# Side-chain replacements in a minibinder against an Aha1-like domain

The site studied here mixes aromatic and methionine side chains with acidic and basic ones. A binder must cover the nonpolar surface while leaving the charged groups either solvated or paired. The target was an Activator of Hsp90 ATPase homologue 1/2-like C-terminal domain-containing protein, and the design was a 93-residue minibinder. All structures and binding effects described here were predicted by a model, and none was measured.

Target sequence: MEKIKFKTTINATATKVWDVLFGVKSYPIWTAVFAEGSTVETDWKKGSKAIFGDGKGSGMVAVIAENIPNEFMSIKHVGEIKDGKEESHDWGESLENYTLKEKEGHTELTIDMGIIEKWKDYFNETWPKALDKVKELAEKQNEYHVET

Starting binder, the first lead: PFFAGMFAGIVVHALRNATPRNRRDFAEFIRRSPGVSDAAKDALLEPVEGNLDAYSDAEVQAAARRFLREYQRASGLSFDEIVDRIEAILRRQ

The two are predicted to dock like this:
């Protein structure tokens, strides 16, 4: 497992950024850069299962390791769906962590995760595009409603 | 994040960085894939053997996604195992 990290500063509150990241309507929009038709089935509560699917019966299986609203989300990837059954992956468990720190109306969002080395180039090219979309969505409503 | 669909993106990324020789080897792998329909094979072979730069990532990913799904159904392998085989071809030195 290798650790990768991405950081961006967003001109919006941590509450707004959190709602974009994990909102039922916004989640598929910003994650589409990883795969079109991305889905998630979870209540996001600590200890709950999450299924990260393709809308066609395939999916990655995870557990919500931590949820501190507007501050920290940790997703533990533990398996996949093979032939309709949940099975542990051969490559082990990985944490996908979202850290939000608000300062003076701006939010610093840090993504860190463990990945298998063979996926490093893909994630290094794709995460920045996803974070640009998160920033766009979070700041767009801010621009529409408030001029400061 | 980890989505089942991300594997098509990984394949297309490897494909765009592959040597011409490795792309030809991948085309042979596609042709010899047991249990994958001719339609799925042809859809992916078209950009792989043709002018890959003329196709968007979305177009190539759609073809790759269809191929990977049929390959998984026929083989019973996980997407990670299938992609590992494909990357071994596409990244060979």
């Amino acid at each position: 497992m290798e650790k990768i990290k991405f950081k961006t500063t967003i001109n919006a509150t941590a509450t707004k950024v959190w709602d974009v990241l994990f909102g039922v309507k916004s989640y598929p929009i910003w994650t589409a850069v990883f795969a079109e038709g991305s889905t998630v089935e979870t209540d996001w509560k600590k200890g709950s299962k999450a299924i990260f699917g393709d809308g066609k019966g395939s999916g990655m299986v995870a557990v919500i390791a931590e949820n501190i609203p507007n501050e920290f989300m940790s997703i533990k990837h533990v398996g996949e769906i093979k032939d309709g059954k949940e099975e542990s992956h051969d490559w082990g468990e990985s944490l996908e962590n979202y850290t939000l720190k608000e300062k003076e109306g701006h939010t610093e969002l840090t993504i860190d995760m463990g990945i298998i080395e063979k996926w490093k180039d893909y994630f290094n090219e794709t995460w920045p595009k996803a974070l640009d979309k998160v920033k766009e969505l979070a700041e767009k409503q801010n621009e529409y409603h408030v001029e400061t | 994040p980890f989505f089942a669909g991300m594997f098509a993106g990984i394949v297309v990324h490897a494909l765009r960085n592959a040597t011409p020789r490795n792309r030809r080897d991948f085309a042979e792998f596609i042709r010899r894939s047991p249990g994958v329909s001719d339609a799925a094979k042809d859809a992916l072979l078209e950009p792989v053997e043709g002018n890959l730069d003329a196709y968007s990532d979305a177009e190539v990913q759609a073809a790759a996604r269809r191929f990977l799904r049929e390959y998984q159904r026929a083989s019973g392998l996980s997407f990670d195992e299938i992609v590992d085989r494909i990357e071994a071809i596409l990244r060979r030195q």

## The N-terminal loop and flanking helices

Round 1 made F2M in the binder's N-terminal loop, where Phe2 lay against target Met60, His77, Trp91, Ser94, Met113, Ile115, Trp119 and Phe123. Following F2M, the binder was predicted to bind about as strongly as before. Met2 kept only target His77, Trp91 and Trp119, suggesting that the ring's broad coverage was dispensable. The replacement was not kept.

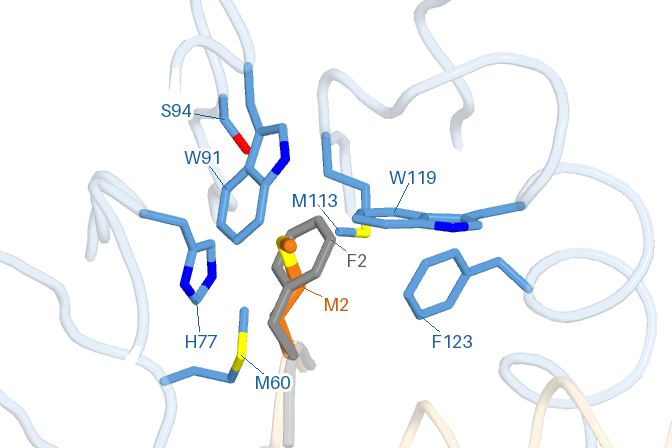
F2M, with the old side chain gray, the new one orange and target residues, including His77, Trp91 and Trp119, blue. Dashes in these pictures mark polar contacts in a single prediction; some don't hold up in repeat predictions, and the text doesn't count them.

Round 2 combined M6N, H13Y and R66E. In helix 1, Met6 touched target Trp119, while His13 met target Asp121 and hydrogen-bonded to Glu125; binder Arg66 in helix 4 had no steady partner. Checked in silico, the set looked like a downgrade. No reliable pose emerged, so contacts could not explain the result.

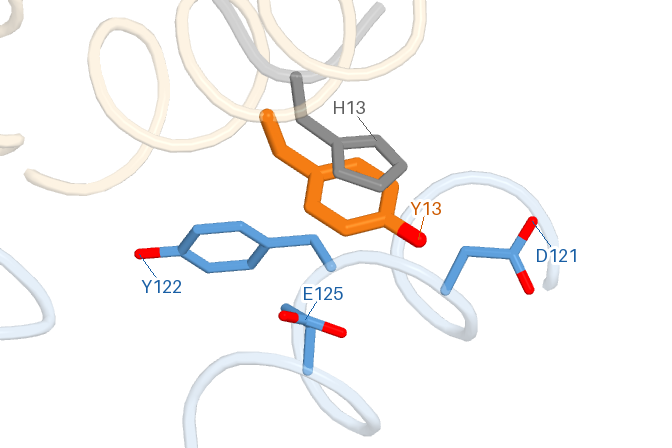
H13Y beside target Asp121, Tyr122 and Glu125.

Round 3 made F2I, N17R and D80W. Phe2 occupied its largely nonpolar pocket, Asn17 in helix 1 lacked a steady contact, and Asp80 in helix 5 touched target Trp91 and paired with Lys118. Judged against the current lead, the variant's modelled hold was firmer, and it became the lead. Ile2 met target Met60, His77 and Met113, and its backbone hydrogen-bonded to Glu96. Binder Arg17 formed a salt bridge with target Glu125, while binder Trp80 covered target Met1, Trp91, Ile116 and Trp119. Any of these could have contributed.

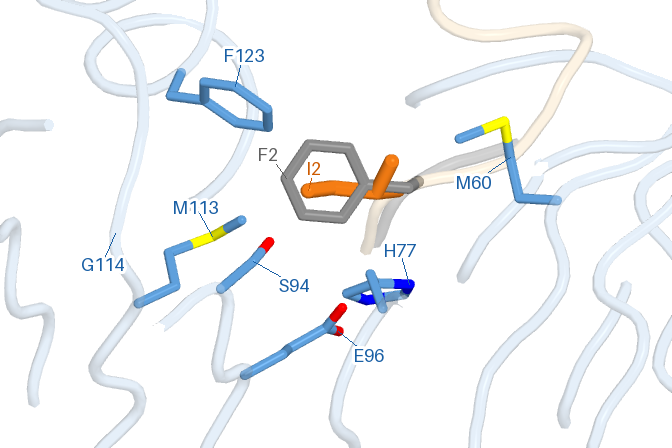
F2I among target Met60, His77, Glu96 and Met113.

## Helix 5 and the N-terminal pocket

Round 4 made F79Y in helix 5, where Phe79 rested on target Ser58 and Glu80, with a backbone hydrogen bond to the latter. The computed binding call was essentially no change, and the lead stayed. Tyr79 kept that bond and added one to target Ser58, perhaps worth little more than the bond to water it would replace.

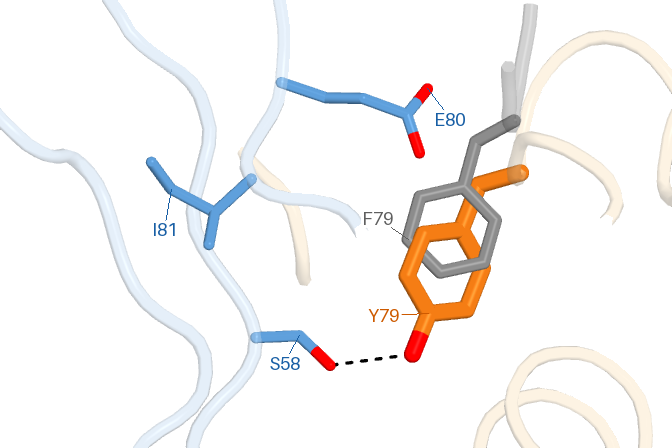
F79Y near target Ser58, Glu80 and Ile81.

Round 5 combined I2F, F79D and D84E. Ile2 and Phe79 held the contacts described above, and Asp84 in helix 5 paired with target Lys118. Predicted affinity stood about level with that of the current lead, which was retained. Phe2 added target Ile115 and Phe123 but lacked the Glu96 bond, binder Asp79 only grazed the target, and binder Glu84 preserved the salt bridge. These positions appeared tolerant, although opposing effects could have cancelled.

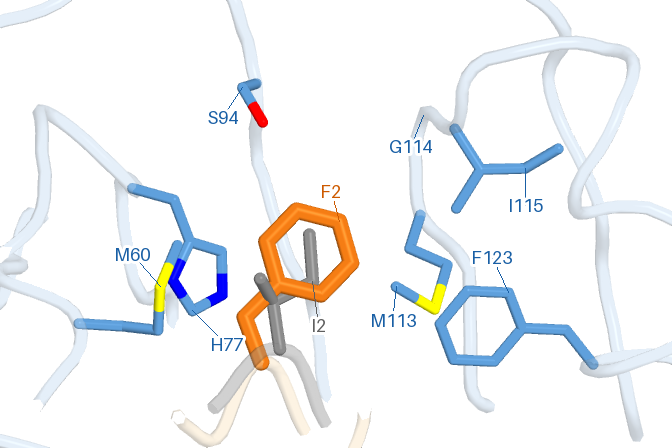
I2F among target Met60, His77, Met113, Ile115 and Phe123.

## The start of helix 1 and the binder's loops

Round 6 paired F7I with S78K. Phe7 in helix 1 lay against target Met60 and Trp119, and binder Ser78, in the loop before helix 5, touched target His89. In the model, the pair seemed to hurt. Ile7 had no steady contact, and Lys78 merely brushed the target. A shorter, branched side chain probably could not reach the surface that the ring had covered, though neither replacement was tested alone.

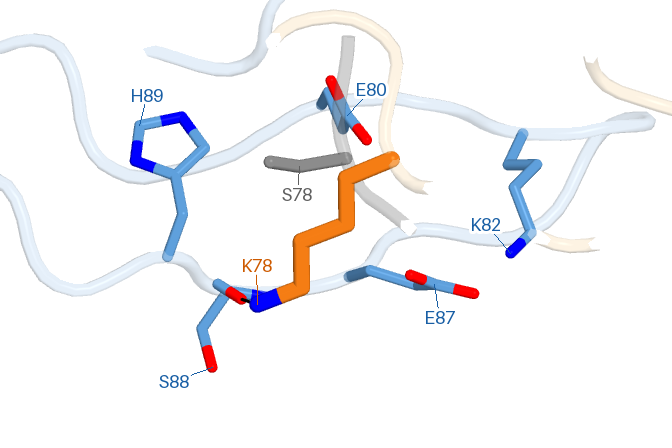
S78K near target Glu80, Lys82, Glu87 and His89.

Round 7 made G5Y, F7Y and S78T. Gly5 in helix 1 skimmed target Phe34, Ala35 and Asp54, while binder Phe7 and Ser78 sat as before. Following these replacements, the binder was predicted to bind more weakly. Tyr5 met target Ala35, Ser38, Phe52 and Gly53. Binder Tyr7 traded its nonpolar contacts for a hydrogen bond to target Glu80, which binder Thr78 also touched. Binder Phe3 shifted off target Thr31 and Phe34, so crowding, lost packing at position 7, or both may have been responsible.

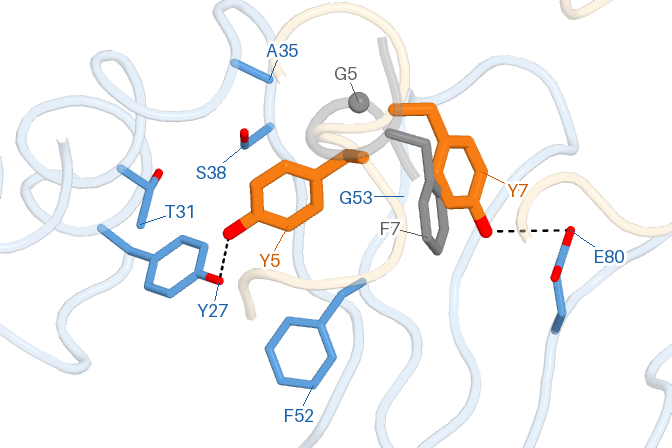
G5Y and F7Y with target Ala35, Ser38, Phe52, Gly53 and Glu80.

Round 8 made F3N in the N-terminal loop, where Phe3 contacted target Thr31, Phe34, Ser38 and Phe52. Checked in silico, it looked like an upgrade, and it was carried forward. Asn3 kept only target Ser38 and Phe52, but binder Ala4 gained a backbone-to-backbone hydrogen bond with target Phe52 and contact with Gly53. The smaller residue probably let the main chain settle against this target strand.

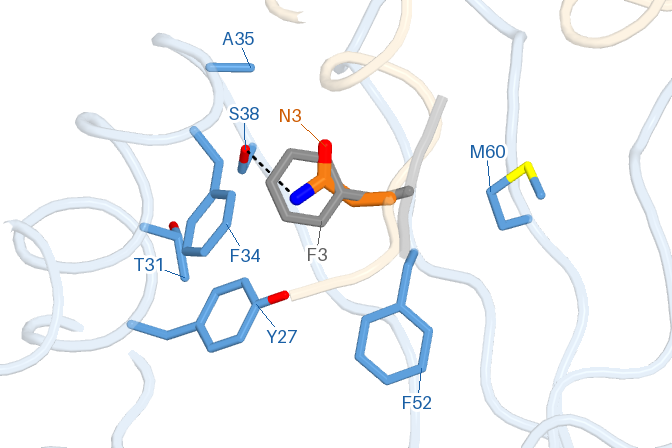
F3N among target Thr31, Phe34, Ser38 and Phe52.

## Helices 4 and 5 and the aromatic patch

Round 9 paired A58E with F79D. Ala58 in helix 4 grazed target Glu36, while binder Phe79 touched target Ser58 and bonded to Glu80 through its backbone. Judged against the current lead, the modelled hold was neither clearly firmer nor looser, and the pair was not kept. Binder Glu58 sat near the like charge of target Glu36, and binder Asp79 made little contact. A new hydrogen bond from binder Ser78 to target Glu80 may have compensated.

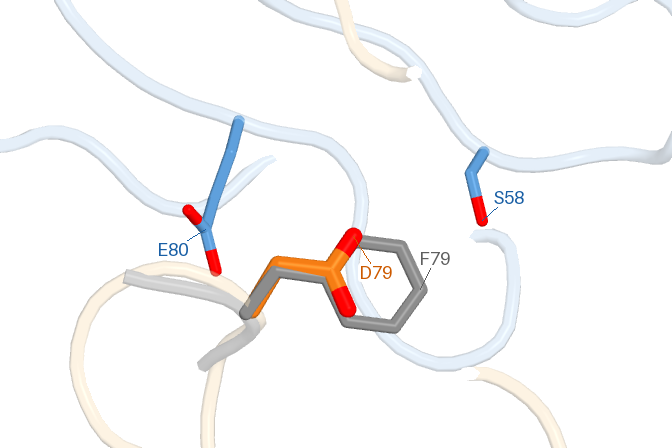
F79D beside target Ser58 and Glu80.

Round 10 combined N3W, M6F and W80E. Asn3 touched target Ser38 and Phe52, and binder Met6 and Trp80 both met target Trp119. The computed binding call was a large loss. Binder Phe6 spread across target Trp119, Tyr122 and Phe123, and the new glutamate still reached Trp119, but binder Trp3 hardly engaged. The backbone bonds to target Glu96 and Phe52 both disappeared. Bulk at position 3 plausibly displaced the loop, although its effect was not isolated.

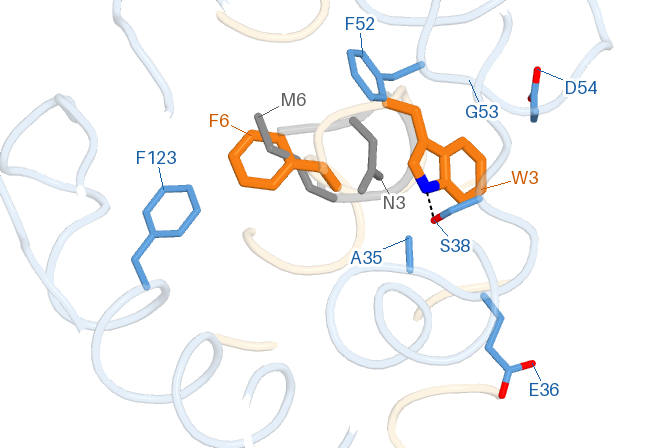
N3W and M6F with target Ser38, Phe52, Gly53 and Phe123.

Round 11 made A62R and Q72R in helix 4. Ala62 had no steady partner, while Gln72 hydrogen-bonded to target Glu80 and touched Lys82. Predicted affinity stood above that of the current lead, and both replacements were kept. Arg62 formed a salt bridge with target Glu36. Binder Arg72 formed another with target Glu80, bonded to the Ile81 backbone and still touched Lys82. Long, positive side chains apparently suited these acidic residues, though the credit could not be divided.

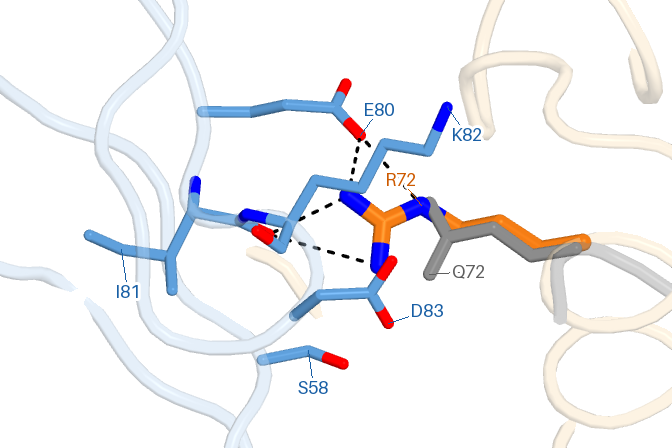
Q72R near target Glu80, Ile81 and Lys82.

Round 12 combined R65M in helix 4 with W80V and E87L in helix 5. Arg65 skimmed target Ala35 and Glu36, binder Trp80 lay on target Trp91 and Trp119, and binder Glu87 hydrogen-bonded to that same Trp119. In the model, the set seemed to help, and it became the lead. Val80 kept target Trp119 and gained a backbone bond to target Glu80, against which binder Phe79 now also rested. Binder Met65 and Leu87 made only glancing contacts. Helix 5 may have seated more closely, but no replacement was tested separately.

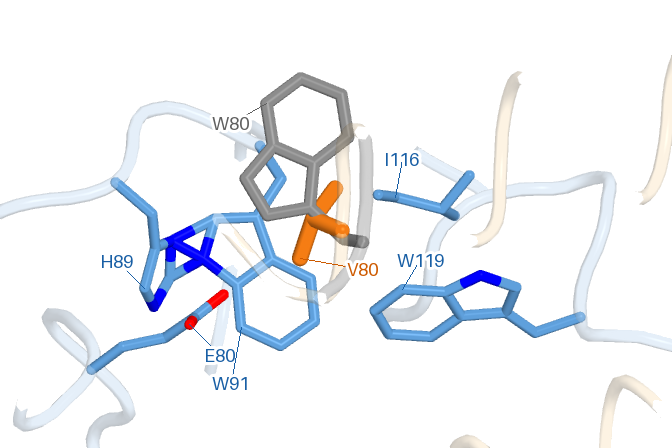
W80V among target Glu80, Trp91 and Trp119.

## Helix 1 and the N-terminus

Round 13 paired I10L with H13Y. Ile10 touched target Trp119 and Tyr122, while binder His13 met target Asp121, Tyr122 and Glu125, hydrogen-bonding to the glutamate. Following these replacements, the binder was expected to bind about as strongly as before, and the lead stayed. Both new residues kept the same neighbors, but the hydrogen bond was lost, suggesting that it contributed little.

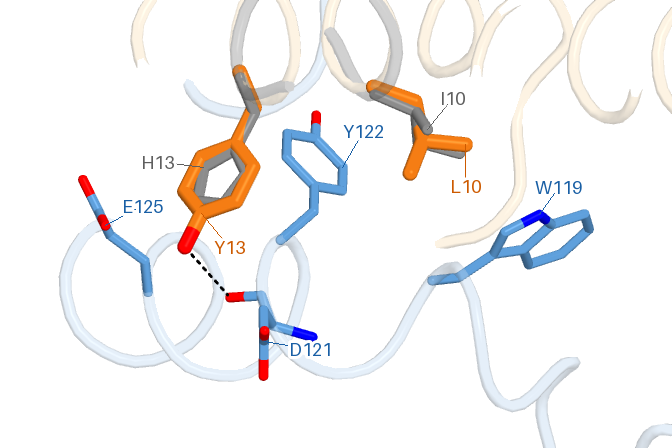
H13Y and I10L beside target Trp119, Asp121, Tyr122 and Glu125.

Round 14 made I2P together with I10L and H13Y. Ile10 and His13 sat as before, and Ile2 contacted target Met60, His77, Met113 and Phe123, with its backbone bonded to Glu96. Checked in silico, the set looked like a downgrade, and comparison with round 13 implicated I2P. Pro2 retained only target Met113, and the backbone bonds to Glu96 and Phe52 were lost. Proline lacks an amide hydrogen, but phenylalanine had been tolerated without the Glu96 bond, so poorer filling and a distorted loop seemed likelier causes.

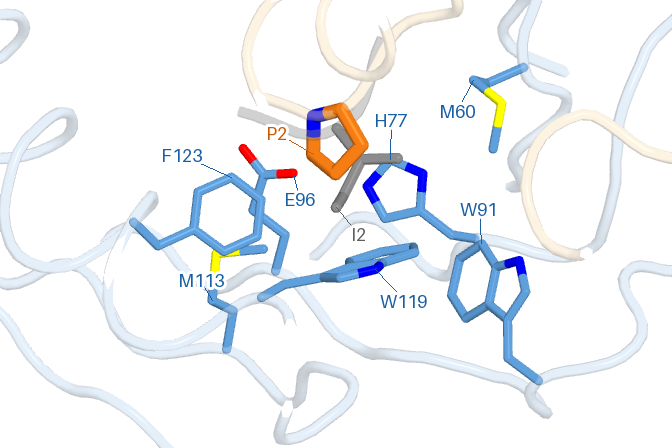
I2P among target Met60, His77, Glu96 and Met113.

Round 15 combined P1F, Q61I and R72Y. Pro1 nestled against target Trp30, Thr31, Phe34 and Trp127. In binder helix 4, Gln61 grazed target Phe34 and Arg72 paired with target Glu80. Judged against the current lead, the modelled hold was far looser. Phe1 left target Trp30 and Trp127 for Tyr27, Phe52 and Glu96, while binder Ile2 and Ala4 lost their backbone bonds. Binder Ile61 remained peripheral, and Tyr72 made hydrogen bonds but no salt bridge. Loop displacement and the lost charge may both have mattered.

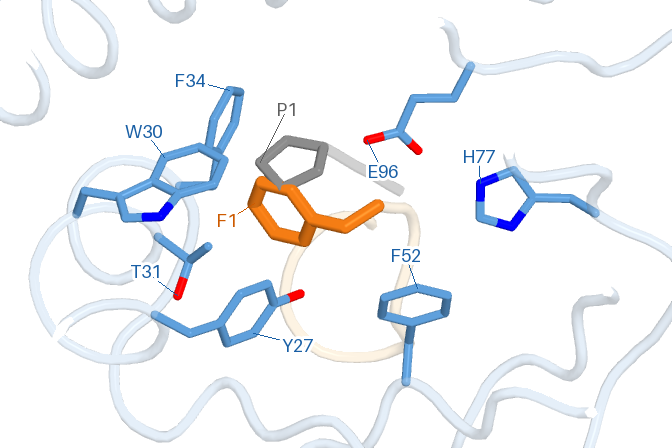
P1F among target Tyr27, Trp30, Phe34, Phe52 and Glu96.

## The whole interface

The best design was the round 12 variant, carrying F2I, F3N, N17R, A62R, R65M, Q72R, D80V and E87L. Its predicted binding was far better than that of the starting binder, and its interface was modelled with confidence.

Final sequence: PINAGMFAGIVVHALRRATPRNRRDFAEFIRRSPGVSDAAKDALLEPVEGNLDAYSDAEVQRAAMRFLREYRRASGLSFVEIVDRILAILRRQ

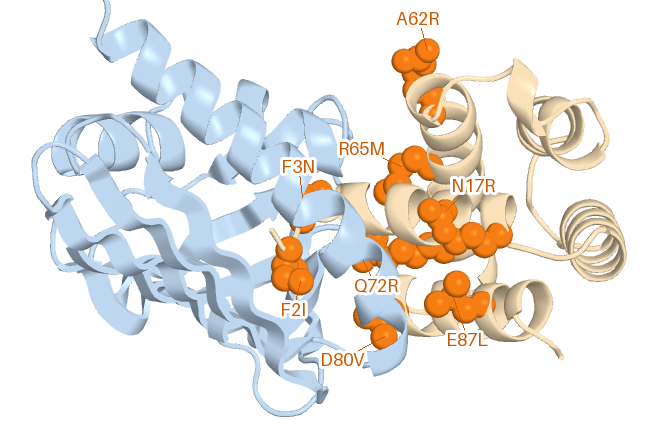
The final complex, with the target pale blue, the binder pale orange and side chains that differ from the start as orange spheres.

The predictions favored a compact N-terminal loop: proline at binder position 1, a nonpolar pocket filler such as isoleucine at 2, and a modest side chain such as asparagine at 3, leaving Ala4 bonded to the backbone of target Phe52. Nonpolar binder residues at 6, 7, 10 and 80 gathered around target Trp119. Complementary charges completed the best model, with binder arginines at 17, 62, 69 and 72 facing target Glu125, Glu36, Asp54 and Glu80, respectively, and binder Asp84 facing target Lys118. Binder positions 10, 13 and 79 appeared to allow some variation.

The predictions disfavored proline at 2 and, on evidence from combined replacements only, large rings at 1 or 5, tryptophan at 3, asparagine at 6 and the loss of phenylalanine at 7. The largest predicted losses both broke the backbone bonds of binder Ile2 and Ala4, so preserving that main-chain fit appeared more valuable than adding side-chain bulk.